The surface this nanobody covers on its target, an antitoxin Xre/MbcA/ParS-like toxin-binding domain-containing protein, is mostly helical. It has an acidic centre, flanked by patches rich in proline and aliphatic side chains. All structures and changes in binding described here come from computation, and none has been checked by measurement.

Target sequence: MNGQPINDQAWAAIRTEFTLPTLQQVRRRLSELMEDPEPVMRQLVRVFIDDGTFCPGFQFLPGGQLHPQVIELFGHALELDIPHNYFTLWMVTPSRALAGDRPVDHLKGDPAPLLRALESYRWR

Starting nanobody: DVQLQASGGGSVQAGGSLRLSCVASQNVSSLASPGWYRQVPGSQRERVALILNSYLYYAGSVEGRFTISRDNAKNSIYLQMNNLKPEDSAVYYCRAIKNLIYWGQGTQVTVSS

A model of the two together, with the target as the first chain:
């Protein structure tokens, strides 16, 4: 059900499949790659779990660059007032709007079905 | 840094056409998700059209009337707008992604009934 607290097993699964670095770990890595990481840091999907802030790994390409499709989907999620934690869950959850596929498995394809699926997401 | 310069706006009567152009300061083939957004005063910017993963996306309100394209030789992104309606009046912005999201300056489109 949308609006329920996201359990620890969901975050553990994301950590295993995609990694879940802390905000500080991401900042350190980006500082090694660019002079000013703050513009990139402000664009990140950030989840709050317990007392920490983490960045789901599916938003990064090799070399620390941001995934363009994730940027597009997250921007759309923000327009829909979807909280970061629920957007992150949506990315890894099988969706009826995608015939049972997870959004994260479609990041190299057509953005239109993903954008439509996000619009139908009932996270509340 | 990527600089984007949009142009081609203007005033037209309903049913008319305009072509917007956006020139990039870097090789446009290296940019992800080039696209066009629009904004009316007091509202959020809305996605109009974009190119991502070689797919073309259009907002439902413009599908069939607008066409986005990219010309790598001219380092440009275009929006061909046909059968314009008064509700298409807005400031139009081009946008692209590389390491960041980069926005061009707006170009005004005004469609009179």
């Amino acid at each position: 059900m949308n609006g329920q607290p996201i359990n620890d097993q969901a975050w553990a699964a994301i950590r295993t499949e995609f990694t879940l670095p802390t905000l500080q770990q991401v900042r350190r890595r980006l500082s090694e790659l660019m002079e000013d990481p703050e513009p990139v840091m402000r664009q990140l999907v950030r989840v709050f779990i317990d007392d920490g802030t983490f960045c789901p790994g599916f938003q990064f390409l090799p070399g620390g660059q941001l995934h363009p499709q994730v940027i597009e989907l997250f921007g759309h999620a923000l327009e829909l007032d979807i909280p970061h934690n629920y957007f992150t869950l949506w990315m890894v959850t099988p969706s009826r709007a995608l015939a049972g596929d997870r959004p994260v498995d479609h990041l190299k394809g057509d953005p239109a079905p993903l954008l439509r699926a996000l619009e139908s997401y009932r996270w509340r | 840094d990527v600089q984007l310069q949009a142009s081609g706006g203007g005033s037209v009567q309903a049913g008319g056409s305009l072509r917007l152009s956006c020139v990039a300061s870097q090789n446009v083939s290296s940019l992800a998700s080039p696209g066009w957004y629009r904004q009316v005063p007091g509202s959020q910017r809305e996605r109009v059209a974009l190119i991502l993963n070689s797919y073309l996306y259009y907002a439902g309100s413009v599908e069939g009337r607008f066409t986005i394209s990219r010309d790598n030789a001219k380092n440009s992104i275009y929006l061909q707008m046909n059968n314009l309606k008064p509700e298409d009046s807005a400031v139009y912005y081009c946008r692209a992604i590389k390491n960041l999201i980069y926005w061009g300056q707006g170009t005004q489109v005004t469609v009179s009934s």

Numbering runs sequentially along each chain, with no antibody scheme. At the start, the target's Glu72 forms salt bridges with the binder's Arg47 and Arg95 and hydrogen bonds with its Ser33 and Tyr37. CDR2 lies over target residues around Pro111, while CDR3 reaches the target's Pro39, Val40, Gln43 and Ile71. Every replacement is in the binder, and each mutant is compared with the template, the best design up to that point.

## Mutant 1

p.Tyr55Met/p.Arg95Ser is predicted to destabilize the complex severely. In the template, CDR2's Tyr55 rests on the target's Gly109, Asp110 and Pro111, and CDR3's Arg95 pairs with target Glu72. The mutant has no reliable docked position. Losing either the ring or the positive charge could be responsible.

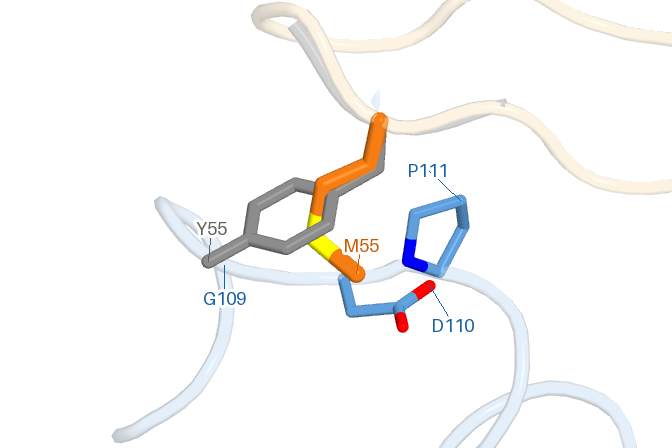
p.Tyr55Met laid onto the template's pose beside target Gly109, Asp110 and Pro111, with the old side chain gray, the new one orange and target residues blue. In every panel, a dashed line is a polar contact in that particular model; some don't hold up in repeat predictions, and the text doesn't count them.

## Mutant 2

With p.Leu52Met/p.Leu100Ile, the nanobody is predicted to bind far more weakly. Leu52 in CDR2 had touched the target's Gln69 and Pro111, and Leu100 in CDR3 its Pro39 and Val40. Both replacements stay hydrophobic, yet no convincing complex emerges, leaving no new contacts to explain the loss.

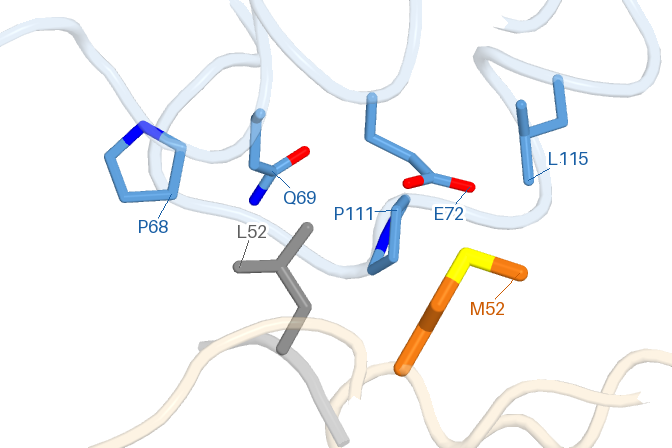
p.Leu52Met with target Pro68, Gln69, Glu72, Pro111 and Leu115.

## Mutant 3

p.Pro34Val is predicted to destabilize the complex. Neither side chain at this CDR1 position makes lasting contact with the target, so the effect is probably indirect. The binder's Asn53 loses its hold on target Leu107, Lys108 and Gly109, apparently outweighing new CDR3 contacts with target Glu72 and Gln43.

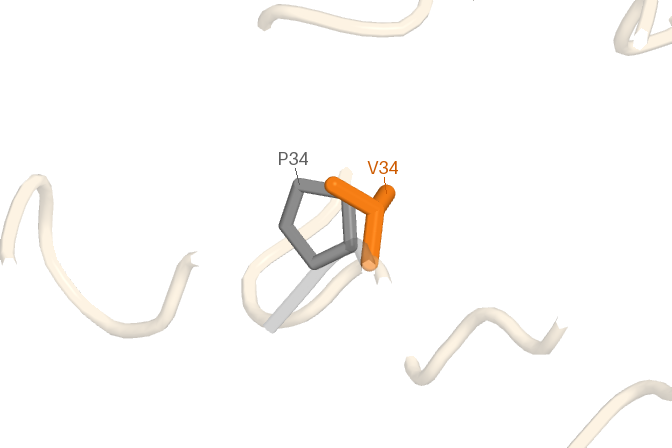
p.Pro34Val, with no target residue near enough to draw.

## Mutant 4

Much weaker binding is predicted for p.Leu52Glu/p.Tyr57Asp. These CDR2 positions had covered the target's Gln69 and Pro111, and its Ala112 and Leu115, respectively. The mutant cannot be placed with confidence. Carboxylates are costly to bury against nonpolar groups, and nearby acidic target residues may also repel them.

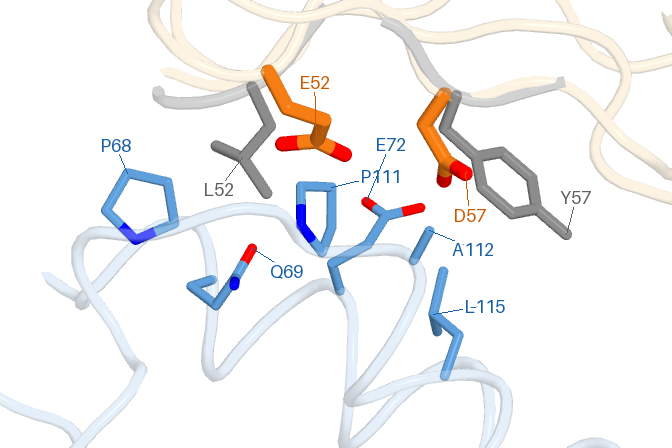
p.Leu52Glu/p.Tyr57Asp laid onto the template's pose, near target Gln69, Glu72, Pro111, Ala112 and Leu115.

## Mutant 5

p.Leu52Tyr/p.Leu100Ile is predicted to stabilize the complex, and becomes the template. Tyr52 keeps leucine's contacts with target Gln69 and Pro111, reaches Glu72, and hydrogen bonds to the target backbone at Leu107. Ile100 adds target Gln43 to Pro39 and Val40.

Mutant 2 also carries Ile100, so the comparison favors tyrosine over methionine at 52, perhaps because it offers both a broad ring and a hydroxyl. The contribution of Ile100 itself is unresolved.

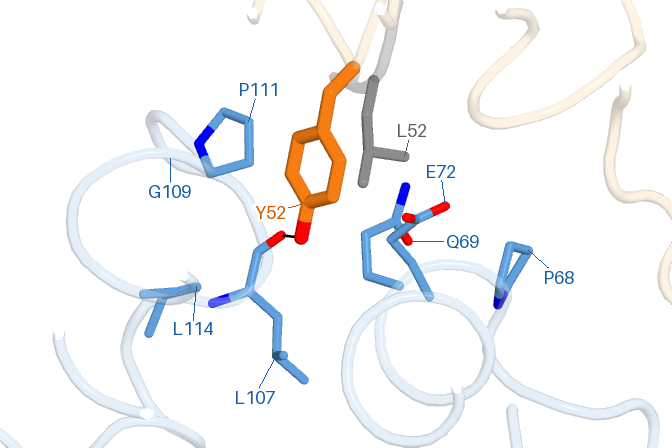
p.Leu52Tyr among target Gln69, Glu72, Leu107 and Pro111.

## Mutant 6

The pair p.Ser33Arg/p.Leu50Ile is predicted to destabilize the complex greatly. Ser33 in CDR1 and Leu50 in CDR2 only graze target Glu72 in the template, and the mutant finds no dependable pose. Arginine complements glutamate in charge but may be too bulky here, although the isoleucine could equally be the cause.

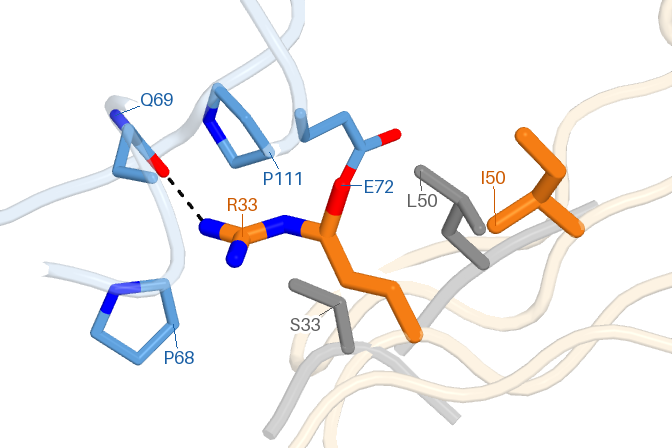
p.Ser33Arg/p.Leu50Ile near target Pro68, Gln69, Glu72 and Pro111.

## Mutant 7

p.Pro34Val/p.Leu56Ile is predicted to bind more tightly, and both replacements are carried forward. Neither position, in CDR1 or CDR2, steadily touches the target before or after. Elsewhere, the binder's Ser33 settles against target Glu72 and Tyr52 against target Pro68, while some hydrogen bonds are exchanged.

A small adjustment of the loops is plausible. Val34 alone was unfavorable in mutant 3, so the difference may lie in Ile56 or in the changed template.

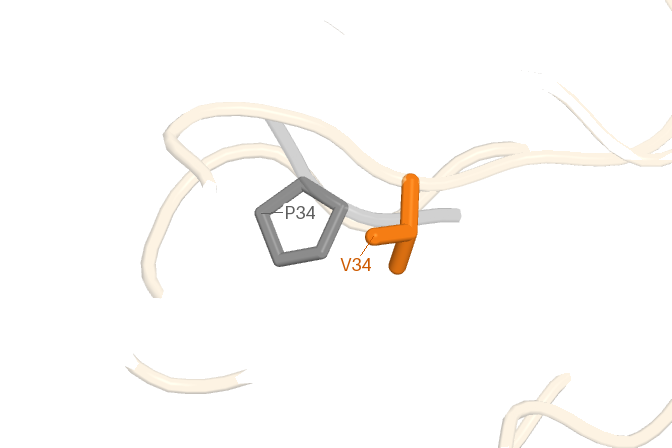
p.Pro34Val, with no target residue within drawing distance.

## Mutant 8

For p.Ser33Thr/p.Tyr55Phe, the prediction is weaker binding. Ser33 had hydrogen bonded to target Glu72, whereas Thr33 only brushes it and Pro68. Phe55 retains tyrosine's contacts with target Gly109, Asp110 and Pro111. That points toward position 33, though a cost from removing the tyrosine hydroxyl cannot be excluded.

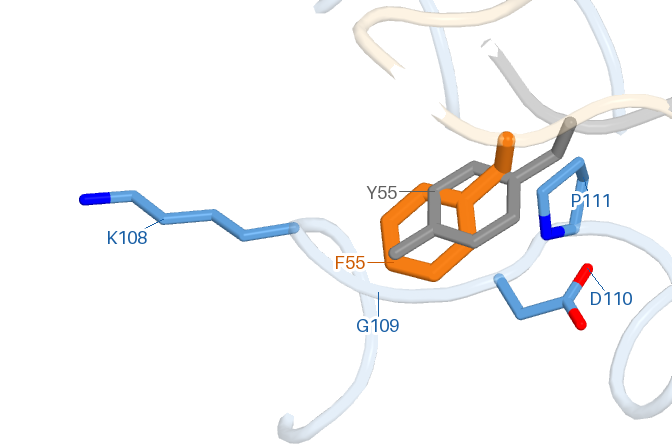
p.Tyr55Phe against target Lys108, Gly109, Asp110 and Pro111.

## Mutant 9

p.Ile100Arg/p.Ile101Val is predicted to bind much more weakly. Arg100 still meets target Pro39 and Val40 but loses Gln43. The shorter Val101 keeps its backbone hydrogen bond to target Gln43 but no longer reaches Ile71. This part of CDR3 probably suffers from thinner packing, a charge on a nonpolar patch, or both.

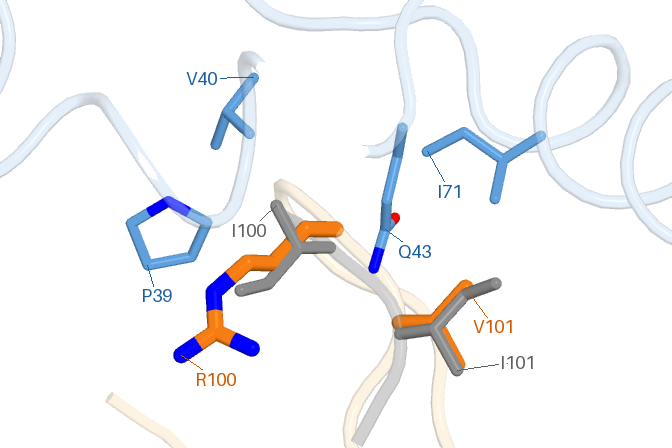
p.Ile100Arg/p.Ile101Val with target Pro39, Val40, Gln43 and Ile71.

## Mutant 10

p.Arg95Lys/p.Asn99Ser leaves the predicted stability of the complex essentially unchanged, and the template stays. Lys95 preserves the salt bridge to target Glu72. Ser99, like the asparagine before it, only skims target Leu66 and Ile71. Position 95 thus appears to accept either positive side chain.

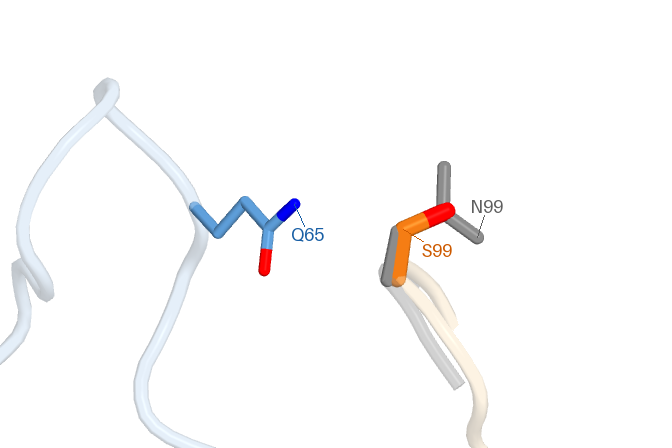
p.Asn99Ser beside target Gln65.

## Mutant 11

The single replacement p.Tyr57Ile is predicted to stabilize the complex, giving a new template. Tyr57 had lain on target Ala112, Leu115 and Arg116 and hydrogen bonded to Glu119. Ile57 instead sits on target Pro111 and Ala112.

The framework contacts change too. The binder's Arg47 gives up target Glu72, while Tyr37 gains a hydrogen bond to target His76 and Arg45 a salt bridge to target Glu79. A compact hydrophobic side chain may let the nanobody settle differently while still covering this patch.

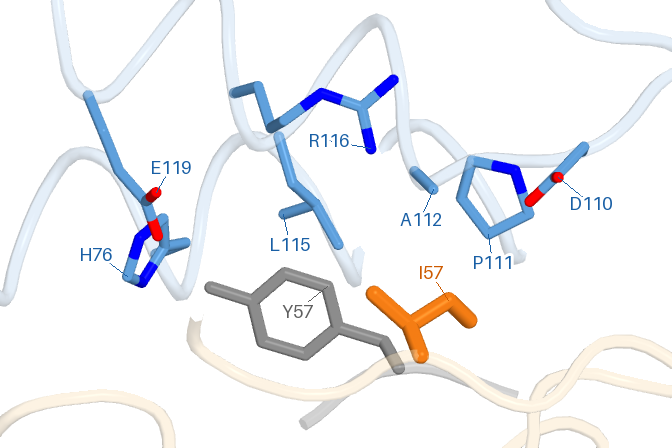
p.Tyr57Ile near target Pro111, Ala112, Leu115, Arg116 and Glu119.

## Mutant 12

A large destabilization of the complex is predicted for p.Arg95Ile/p.Ile97Tyr. In the template, Arg95 pairs with target Glu72, and Ile97 lies against target Ile71 and Glu72. No trustworthy pose remains. Isoleucine cannot balance the glutamate's charge, and tyrosine may crowd the helix.

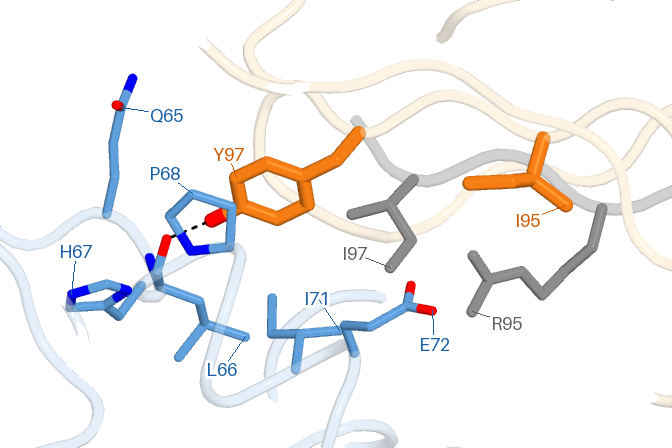
p.Arg95Ile/p.Ile97Tyr by target Leu66, Pro68, Ile71 and Glu72.

## Mutant 13

p.Arg95His/p.Ile100Thr is predicted to bind far more weakly, and its placement is uncertain. Histidine is shorter than arginine and mostly neutral, making it a poor partner for target Glu72. Threonine puts a hydroxyl where Ile100 had covered target Pro39, Val40 and Gln43. Either could account for the result.

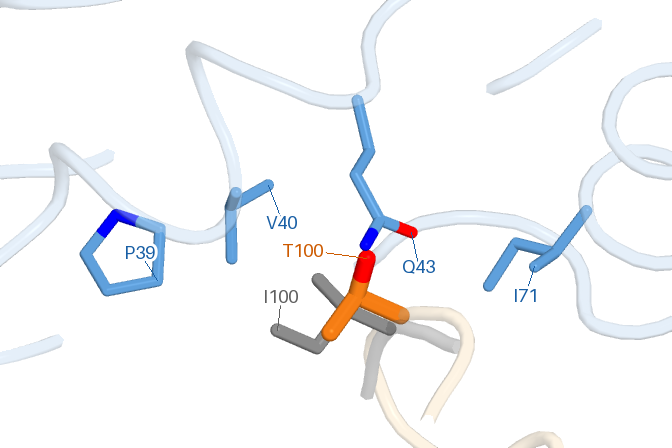
p.Ile100Thr laid onto the template's pose, with target Pro39, Val40, Gln43 and Ile71.

## Mutant 14

p.Leu50Tyr/p.Tyr55Lys is predicted to destabilize the complex sharply. Tyr50 presses on target Glu72 and Leu115, which leucine had only grazed. Lys55 touches target Asp110 and Pro111, but loses Gly109 and forms no salt bridge. The framework's links to target His76 and Glu79 also disappear, so added bulk at 50 or the missing ring at 55 may shift the binder.

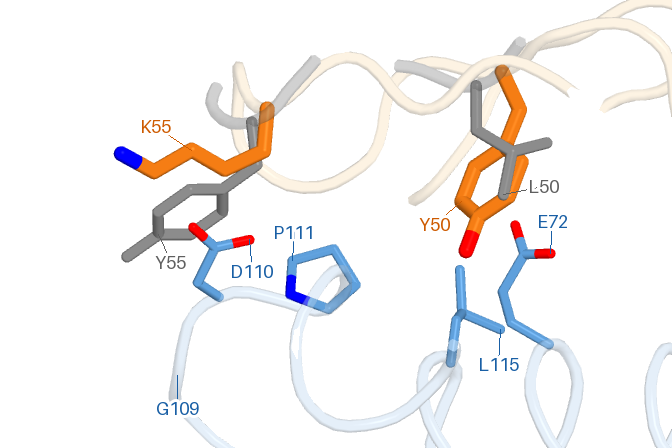
p.Leu50Tyr/p.Tyr55Lys with target Glu72, Gly109, Asp110, Pro111 and Leu115.

## Mutant 15

On its own, p.Ile100Trp is predicted to make the nanobody bind much more weakly. Tryptophan keeps target Val40 but leaves Pro39 and Gln43 for Leu30, Met34, Gln65 and Leu66. Meanwhile, the binder's Tyr37 and Arg45 let go of target His76 and Glu79. The large ring seems to find room only by disturbing the rest of the interface.

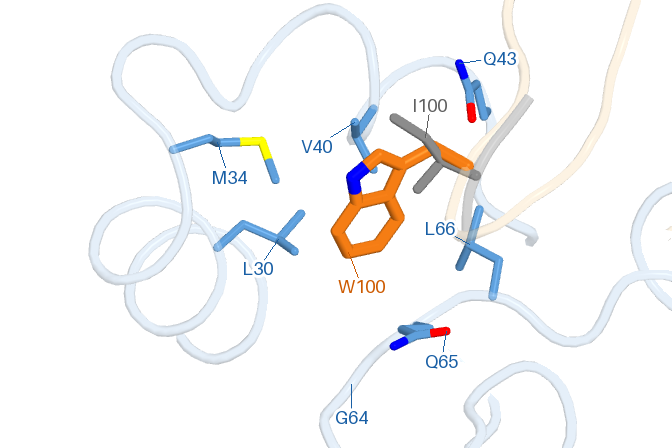
p.Ile100Trp, with the old binder laid onto the new pose, near target Leu30, Met34, Val40, Gln65 and Leu66.

## Mutant 16

p.Tyr55Leu is predicted to destabilize the complex strongly. Where tyrosine spanned target Gly109, Asp110 and Pro111, leucine touches only Asp110. With no other replacement involved, this suggests that hydrophobicity alone is insufficient. A flat ring probably suits the exposed backbone and proline better.

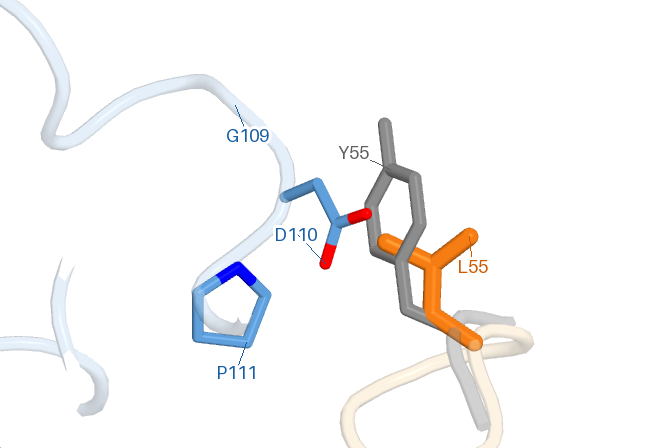
p.Tyr55Leu beside target Gly109, Asp110 and Pro111.

## Mutant 17

The reversion p.Tyr52Leu is predicted to bind far more weakly. Leucine still touches target Pro68, Gln69 and Pro111 and adds Glu72, but the hydrogen bond to the Gln69 backbone is gone. The binder's Ser33 and Tyr37 also lose their bonds to target Glu72 and His76, respectively. This isolates the value of Tyr52, which may help position its neighbours.

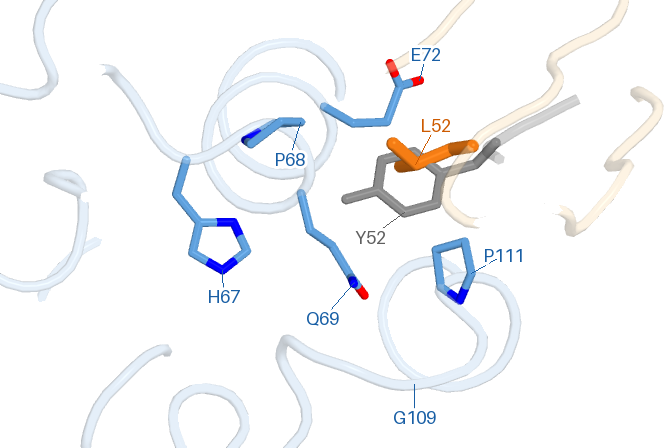
p.Tyr52Leu with target Pro68, Gln69, Glu72 and Pro111.

## Mutant 18

With p.Ile57Ala/p.Ile100Val, the complex is predicted to be greatly destabilized. Ala57 keeps target Ala112 but loses Pro111, while Val100 touches the same target residues as isoleucine. The framework again loses its links to target His76 and Glu79. Position 57 may now be too small, though the two replacements are not separated.

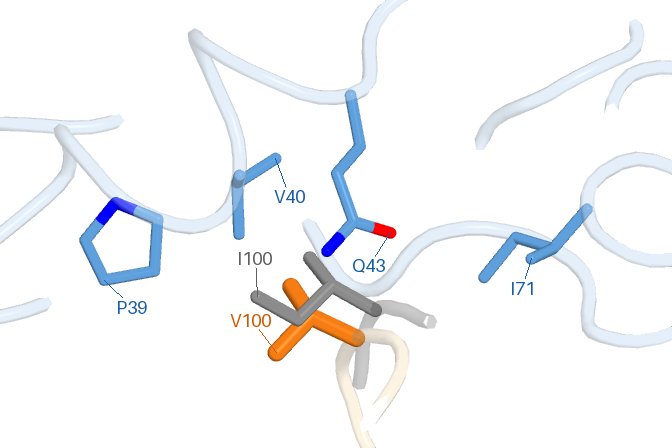
p.Ile100Val against target Pro39, Val40, Gln43 and Ile71.

## What the target wants

The best design overall is mutant 11, carrying p.Pro34Val/p.Leu52Tyr/p.Leu56Ile/p.Tyr57Ile/p.Leu100Ile. It has a confidently modelled interface and is predicted to bind far more tightly than the starting nanobody.

Final sequence: DVQLQASGGGSVQAGGSLRLSCVASQNVSSLASVGWYRQVPGSQRERVALIYNSYIIYAGSVEGRFTISRDNAKNSIYLQMNNLKPEDSAVYYCRAIKNIIYWGQGTQVTVSS

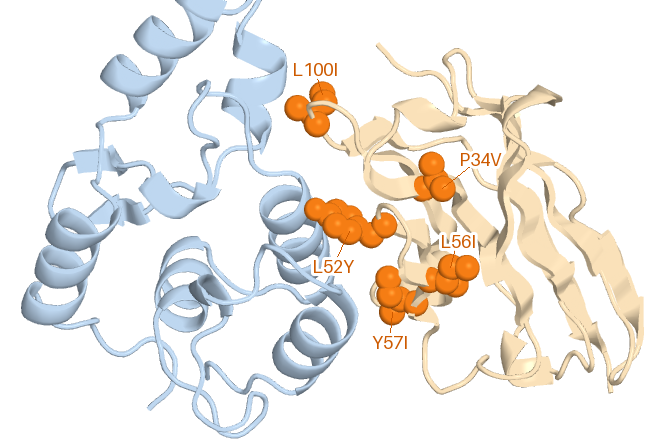
The whole final complex, with the target pale blue, the binder pale orange and side chains that differ from the start as orange spheres.

The predictions favor arginine or lysine at binder position 95, facing target Glu72, with Ser33 as a small hydrogen-bonding partner. In CDR2, they favor tyrosine at 52, an aromatic ring at 55 and isoleucine at 57, gathered around target Pro111. In CDR3, medium-sized aliphatic side chains at 97, 100 and 101 suit target Ile71, Pro39, Val40 and Gln43. The framework completes the modelled interface, with Tyr37 on target His76, Gln44 on target Leu80 and Asp81, and Arg45 and Arg47 paired with target Glu79 and Glu119.

The clearest things to avoid, each tested alone, are leucine at 52 or 55 and tryptophan at 100. Evidence from paired replacements also argues against removing the charge at 95, putting acids in CDR2, placing polar or charged groups at 100, and shrinking 57 or 101.